# Designing a nanobody against Streptomyces HsaB

A proline in a loop of HsaB, the reductase subunit of a Streptomyces flavin-dependent monooxygenase, lay at the heart of the site addressed by this 113-residue nanobody. All structures and outcomes here were computed, and real binding may differ.

Target sequence: MAVGPEAFREFFGSVPTAVAVVTTVGPDGRPLGFTCNAFCSVSLDPALLLVSVDEGSRTLPAVLGSEAFALHLLSAEGGEKLARTFAGRSDWKFDGVAWRRGETVPDCPVLLDGVLAHVECTLERSILAGDHRLLIGRMEQVRMREETRPLLYRRGAFGAWGAAVAETAARP

Starting nanobody: EVQLVESGGGVVQPGGSLRLSCVASRIDVRDNIMAWYRQTPGNQRDWLATISRRGITFYADSVKGRFTVSRDNAKNTVYLQMNSLRPEDTALYYCRDITHDYWGQGTLVTVSS

Predicted structure:
């Protein structure tokens, strides 16, 4: 028998992940974005990364239309608020969020706070894979911030690398 | 300097059709996300339709099924075909390069009996 939804979620829920926010511009020029933990490196030359997106995502059509997106690695400091905001279904996700247009890929909103690094991408390919679409992004510009502690996620809980693992396990 | 010049506006009866043109200079329409907006006096500009770099089209609910955005890369022109026009479609219509946020001057469409 095929792997069911419970086994699938249990397996991947055990994996600690970094957390990101993906941003793009909608067809009406408004900024759009969503929280994502399904991303990885793909290639060094050319510099490519991958983001896996639910085919039903309300933001996916905008990424396909603009052919651009920015990926923001969330920091332990301030990143949880962003993660929760962009995981929601609100039409006002960018209200009260500091952002600017991208430098190299001007279609991409770049988030200013709660981020340890971001990359501006052009869309190289999109590939349908079951109920998700794999977005292959060509990395046009990377900005590393001074923040070094990534926001982590595992089994429905946010944490931080290093000290947070100790704090989470100890629960004094 | 980027210029977007709209044309093709005019007076038309309800139920009629009109095609607007937006000729671009100093940019290539095929390399940019191009869109149409409209504005009535005292109101903000309303988004109507967009055509992506790869030709994927998007429409506001208010015009879906009646308006069609297209482009001709050889003429560096974006079009808005407007069918089944209604008096509420009366507005100043703008072309926009969303990628770089350039706007045209607009062309007036009046739908009246």
């Amino acid at each position: 028998m095929a792997v069911g939804p419970e086994a699938f979620r249990e397996f991947f829920g055990s994996v600690p992940t970094a957390v990101a926010v993906v941003t793009t511009v909608g067809p009406d020029g408004r900024p759009l974005g969503f929280t994502c933990n399904a991303f990885c490196s793909v290639s060094l030359d050319p510099a490519l990364l991958l983001v896996s997106v639910d085919e039903g995502s309300r933001t996916l059509p905008a990424v396909l239309g603009s052919e651009a997106f920015a990926l923001h690695l969330l920091s332990a400091e301030g990143g949880e608020k962003l993660a929760r905001t962009f995981a929601g279904r609100s039409d006002w996700k960018f209200d009260g969020v500091a952002w600017r247009r991208g430098e190299t890929v001007p279609d991409c909103p770049v988030l200013l706070d709660g981020v340890l690094a971001h990359v501006e991408c052009t869309l190289e390919r999109s590939i349908l894979a079951g109920d998700h679409r794999l977005l292959i992004g060509r990395m046009e510009q990377v900005r590393m911030r001074e923040e070094t502690r990534p926001l982590l996620y595992r089994r429905g809980a946010f944490g931080a690398w290093g000290a947070a693992v100790a704090e989470t396990a100890a629960r004094p | 300097e980027v210029q977007l010049v709209e044309s093709g506006g005019g007076v038309v009866q309800p139920g009629g059709s009109l095609r607007l043109s937006c000729v671009a200079s100093r940019i290539d329409v095929r390399d940019n996300i191009m869109a149409w907006y409209r504005q009535t006096p005292g109101n903000q500009r309303d988004w109507l339709a967009t055509i992506s770099r790869r030709g994927i089209t998007f429409y506001a609910d208010s015009v879906k099924g009646r308006f069609t955005v297209s482009r001709d890369n050889a003429k560096n022109t974006v079009y808005l075909q407007m069918n089944s026009l209604r008096p509420e479609d009366t507005a100043l219509y703008y072309c926009r390069d969303i990628t770089h946020d350039y706007w045209g001057q607009g062309t007036l469409v009046t739908v009246s009996s």

Numbering runs sequentially along each chain and follows no antibody scheme.

That proline, target P27, touched binder W47, T50 and F58, and its backbone hydrogen-bonded to W47 and T50. Binder Y37 bonded to the backbone of neighbouring target D28. Binder I33, S52 and F58 met the helical G65 and S66 of the target, whose acidic D107 and E67 paired with binder R53 and R54.

## 1. R54T and D101R

In the R54T, D101R variant, the predicted interaction with the target was weakened. Binder R54, in CDR2, had lain against target E67 and formed a salt bridge with it, while binder D101, in CDR3, had no steady contact. The variant could not be placed reliably. Threonine is short and uncharged, so losing the bridge may have contributed. The starting design was kept.

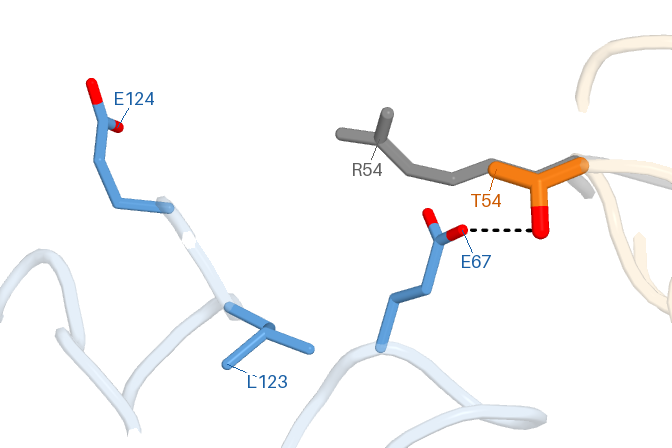
R54T near target E67, L123 and E124, with the old side chain gray, the new one orange and target residues blue. Here and below, any dashes link polar atoms that lie close in one sampled model; some don't hold up in repeat predictions, and the text doesn't count them.

## 2. T50W and F58Y

The binder bearing T50W and F58Y was predicted to stick far worse than the starting design. Both CDR2 residues had touched target P27, with T50 also bonding to its backbone and F58 reaching G65. No dependable pose emerged. Tryptophan removes the threonine hydroxyl and adds considerable bulk, which may have disturbed the fit, though the added hydroxyl at 58 could also have mattered.

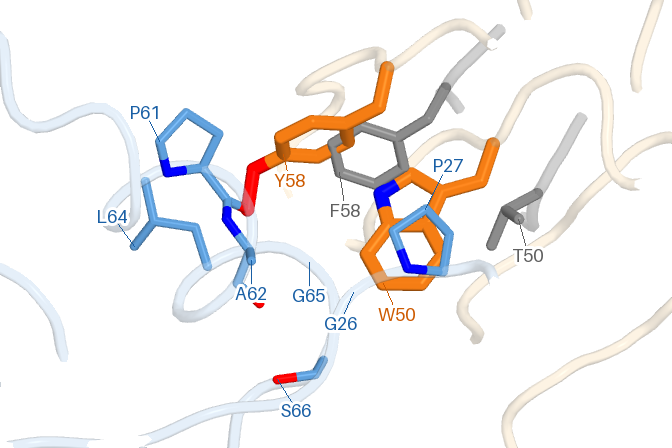
T50W and F58Y beside target P27, P61 and G65.

## 3. S52K and F58M

As a result of S52K and F58M, predicted affinity decreased sharply. Binder S52 and F58 had both rested against target G65, and the variant's position was uncertain. Glycine leaves the helix backbone exposed and offers no charged partner for lysine, while methionine lacks the flat ring that had covered target P27. Either mismatch could explain the loss.

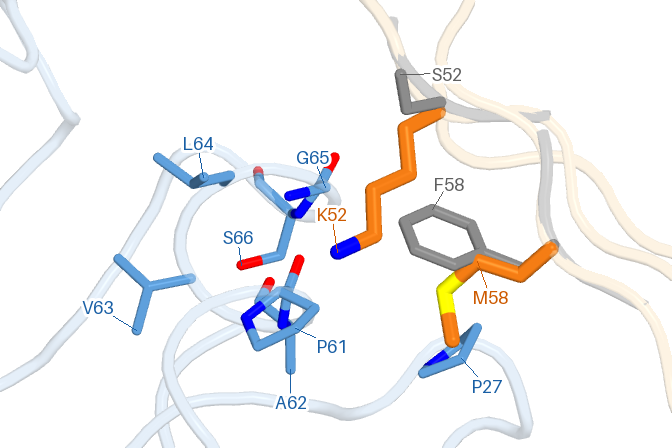
S52K and F58M overlaid on the earlier pose, near target P27, G65 and S66.

## 4. T50L, S52A, R53N and F58S

With T50L, S52A, R53N and F58S made, the binder was expected to bind far worse, and its pose was unresolved. These CDR2 mutations removed the hydroxyl beside target P27, trimmed the side chain at G65, eliminated the charge paired with D107 and took away the ring over P27. No single loss could be blamed.

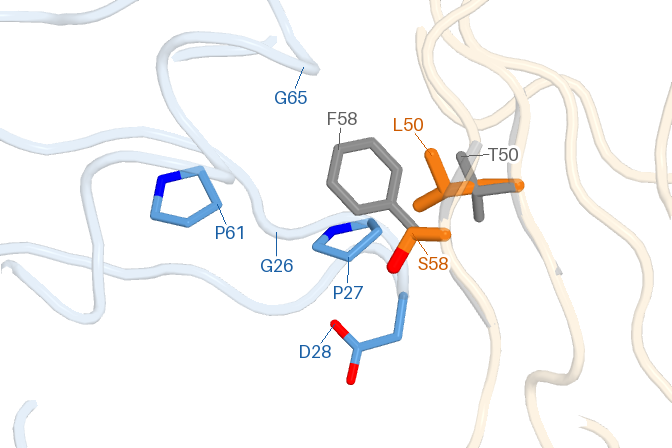
T50L and F58S overlaid on the earlier pose, near target P27, D28 and G65.

## 5. R54L and R96Y

In the R54L, R96Y variant, the modelled interaction was greatly weakened. Binder R96, in CDR3, had sat near the like charge of target R101, so neutralizing it might have seemed helpful. Leucine at 54, however, cannot form a salt bridge with target E67. With no trustworthy pose, any benefit at 96 remained unknown.

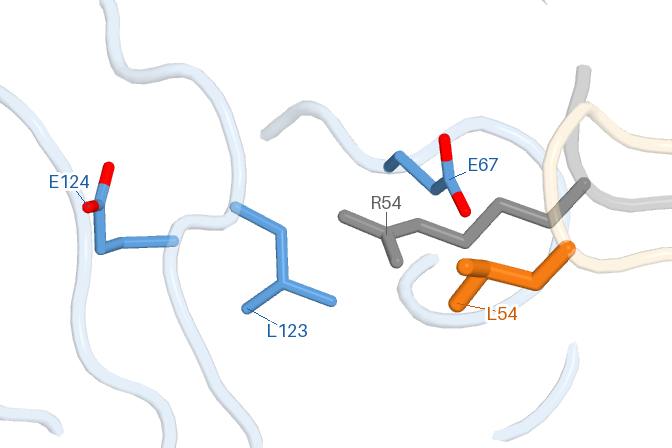
R54L near target E67, L123 and E124.

## 6. R53P and I98S

The binder bearing R53P and I98S was predicted to hold the target far less well than the starting design. Binder R53 had bonded to the backbone of target S66 and paired with D107, and I98 in CDR3 had touched target G29. Proline can make neither polar contact and restricts the loop, while serine offers little nonpolar surface. The complex was too uncertain to show which mattered.

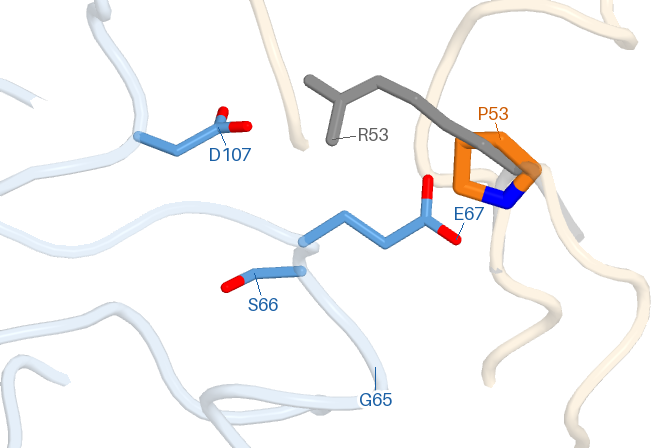
R53P overlaid on the earlier pose, near target S66, E67 and D107.

## 7. I33M and T50V

Following I33M and T50V, computed affinity fell steeply, and no clear binding mode remained. Binder I33, in CDR1, had leaned on target S66. Valine nearly matches threonine in shape but cannot hydrogen-bond through its side chain, which suggested that the bond from T50 to target P27 mattered. The more flexible methionine at 33 was another possible cause.

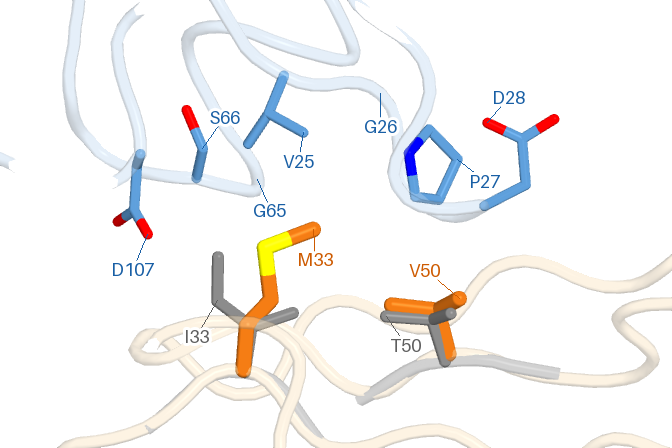
I33M and T50V overlaid on the earlier pose, near target P27, D28 and S66.

## 8. I33L, T50Y, R53Y and R54W

Once I33L, T50Y, R53Y and R54W were made, the binder was expected to bind far worse. The mutations reshaped the side chain at target S66, put a large ring beside P27 and removed both charges facing D107 and E67. Aromatic bulk was probably a poor substitute for these polar contacts, although the pose was unreliable. The starting design remained the best so far.

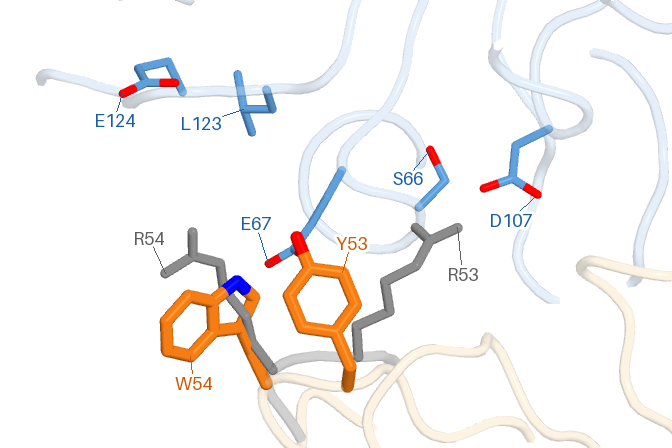
R53Y and R54W overlaid on the earlier pose, near target S66, E67 and D107.

## 9. I33G and F58L

In the I33G, F58L variant, the predicted interaction was much weaker. Glycine removed the side chain that had met target S66, and leucine replaced the ring against target P27 and G65. Both reduce the surface available for packing, a plausible reason why the binder found no well-defined position.

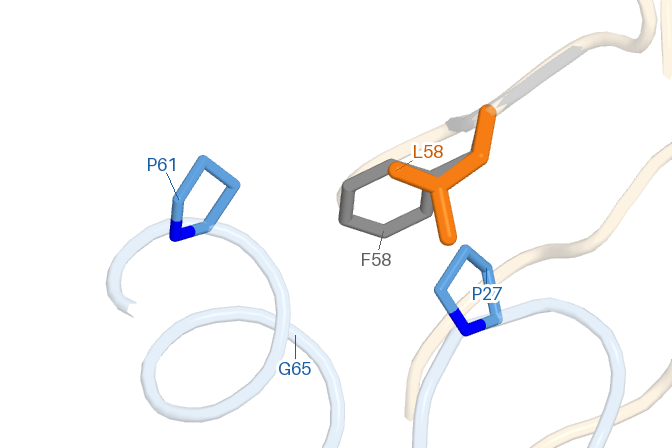
F58L overlaid on the earlier pose, near target P27, P61 and G65.

## 10. D28E, S52Y, I98V and D101R

The binder bearing D28E, S52Y, I98V and D101R was predicted to stick far better than the starting design. Where binder S52 had touched only target G65, Y52 also reached P27. Aromatic rings sit well against proline and glycine, making this a plausible source of the gain. The new binder R101 formed a salt bridge with target D107, although it also lay against the like-charged target R101. Binder V98 only grazed target G26, P27 and G29, and position 28 still had no steady contact.

Binder R53 switched its salt bridge from target D107 to E67, W47 lost its hydrogen bond to P27, and F58 left G65. No mutation could be credited alone, and all four were carried forward.

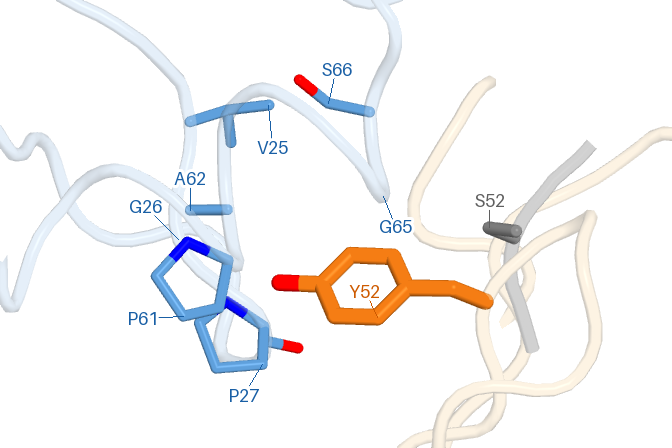
S52Y among target P27, G65 and S66.

## 11. Y52L and R53N

As a result of Y52L and R53N, predicted affinity dropped far below that of the best design so far. The pose shifted. Binder Y52 had covered target P27 and G65, whereas L52 met V25, S66 and D107. Binder N53 gave up the arginine's salt bridge with target E67 and lay against P106 and D107, bonding to the latter through its backbone.

Binder D31, R54 and I56 found new contacts, but I33 left target S66, Y37 lost its bond to D28, and T50 no longer rested against P27. The new contacts apparently did not repay the loosened grip on the proline loop, and the mutations were dropped.

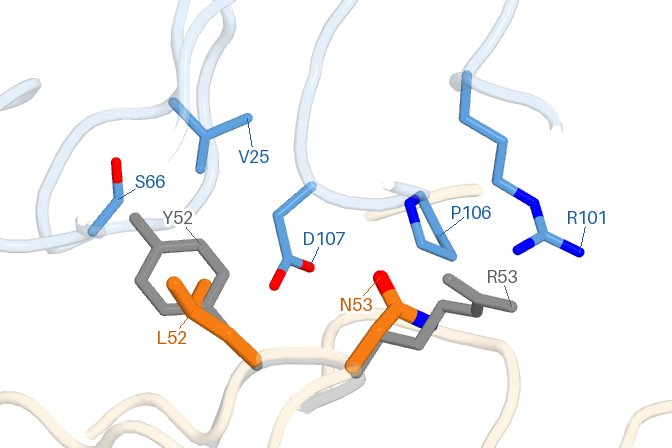
Y52L and R53N near target V25, S66, P106 and D107, with the old binder laid onto the new pose.

## 12. R54K and R101N

With R54K and R101N made, the binder was expected to bind better than the best design so far. Binder K54 preserved both the packing and the salt bridge with target E67. Binder N101 merely brushed target R101, giving up the salt bridge to D107 but removing a close approach of like charges.

Binder R53 returned to target D107 from E67, W47 regained its bond to P27, and the V98 backbone bonded to target R101. A smaller, neutral residue at 101 may have allowed this arrangement, though its effect was not isolated. Both mutations were kept.

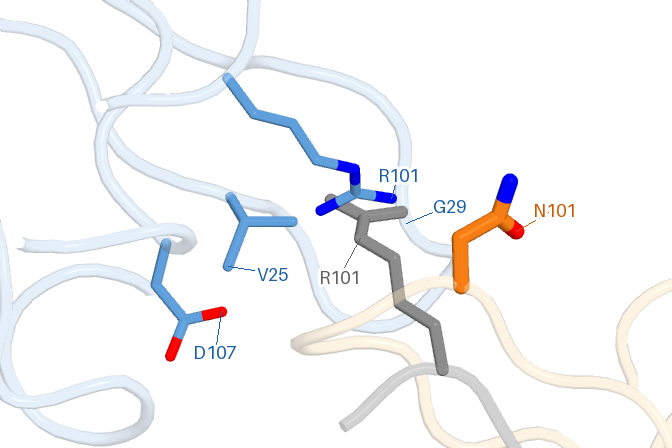
Binder R101N near target V25, R101 and D107.

## 13. N32T and F58L

In the N32T, F58L variant, the modelled interaction was weakened. Binder position 32, in CDR1, had no steady contact before or after, and L58 still touched target P27 and P61. Elsewhere, binder Y37 and W47 lost their bonds to the target's D28 and P27 backbone, and I33 left S66. New contacts from binder I56 to target G65 and from R96 to D28 seemingly did not compensate. The ring at 58 may have helped seat the proline loop, and neither mutation was retained.

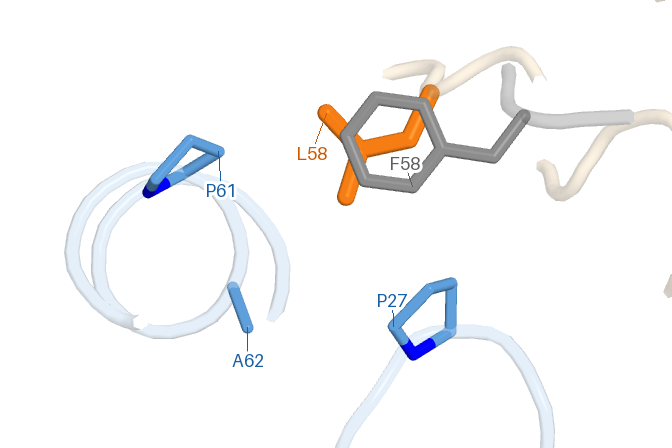
F58L beside target P27, P61 and A62.

## 14. F58L and N101R

The binder bearing F58L and N101R was predicted to stick worse than the best design so far, which was kept. This time L58 touched target P27 but lost P61. Binder R101 again paired with target D107 while pressing against target R101. Binder R53 moved to E67, losing D107 and its bond to S66, and V98 lost its backbone bond, although Y37 gained contact with target D28. As in variant 10, arginine at 101 appeared to compete with R53 for the same acid, but the leucine may have shared the blame.

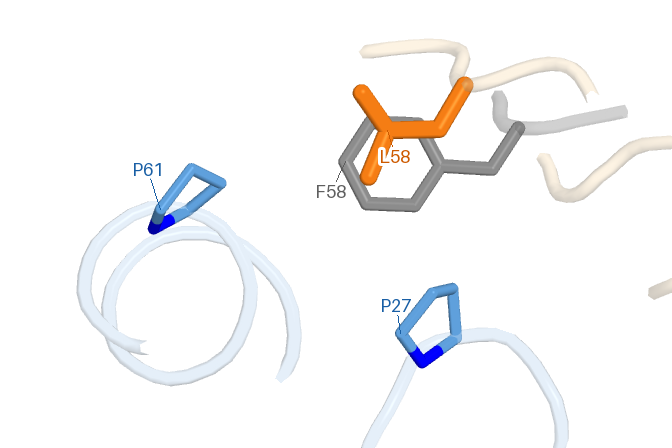
F58L beside target P27 and P61.

## 15. D31S and N32T

As a result of D31S and N32T, predicted affinity increased, and the variant became the best design so far. Neither CDR1 position had a steady target contact before or after, so the contacts did not explain the gain. The presence of N32T here pointed to F58L as the likelier liability in variant 13.

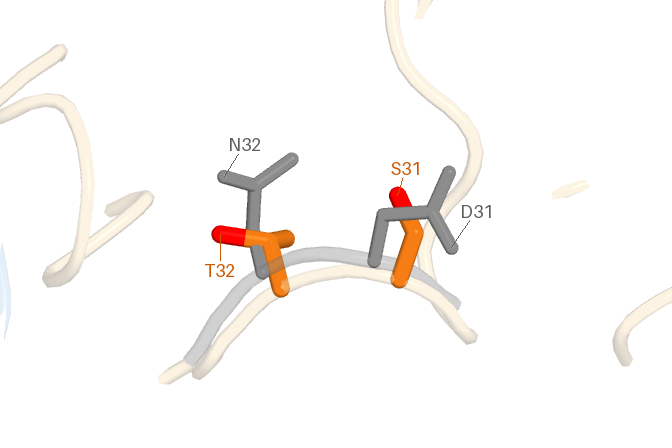
D31S and N32T, with no target residue close enough to be drawn.

## 16. T50W, Y52N, R53E and R96D

With T50W, Y52N, R53E and R96D made, the binder was expected to bind far worse than the best design so far, and it could not be positioned with confidence. Binder T50 lost its hydroxyl beside target P27, Y52 lost the ring spanning P27, G65 and S66, and E53 put an acid where arginine had paired with D107. Aspartate at 96 could in principle complement target R101, but any such benefit was hidden.

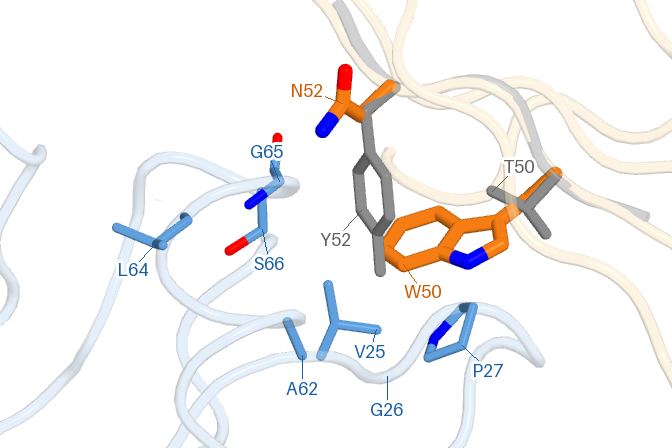
T50W and Y52N overlaid on the earlier pose, near target P27, G65 and S66.

## What the target wants from a binder

Variant 15 was the best overall, with a confidently modelled interface and far better predicted binding than the start. It carried D28E, D31S, N32T, S52Y, R54K, I98V and D101N.

Final nanobody: EVQLVESGGGVVQPGGSLRLSCVASRIEVRSTIMAWYRQTPGNQRDWLATIYRKGITFYADSVKGRFTVSRDNAKNTVYLQMNSLRPEDTALYYCRDVTHNYWGQGTLVTVSS

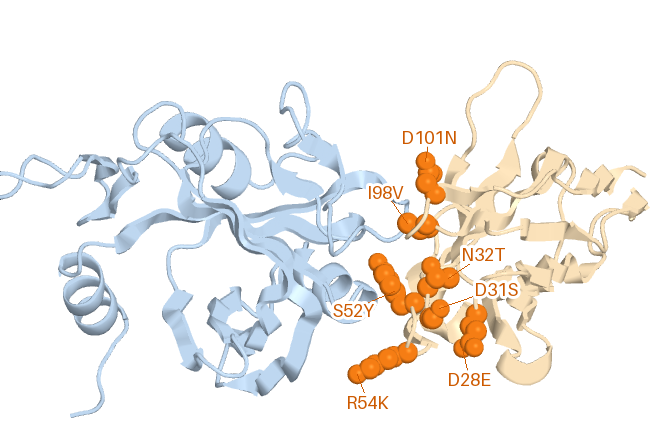
The final complex, with the target pale blue, the binder pale orange and side chains that differ from the start as orange spheres.

The predictions favored surrounding target P27 with aromatic side chains, namely binder W47, Y52 and F58, while Y37, W47 and the small, polar T50 hydrogen-bonded to the loop's backbone. Binder I33 and Y52 covered target S66. The acidic edge suited positive side chains, with arginine at 53 for target D107 and lysine or arginine at 54 for E67. In CDR3, the backbones of V98 and T99 bonded to target R101, T99 also met P106 and D107, and neutral asparagine at 101 accompanied the best results.

The predictions argued against replacing T50, removing the ring at 58, or giving up the positive charge at 53 or 54. Arginine at binder 101 was tolerated but appeared to draw D107 away from R53. Because mutations always came in groups, these preferences remain inferences.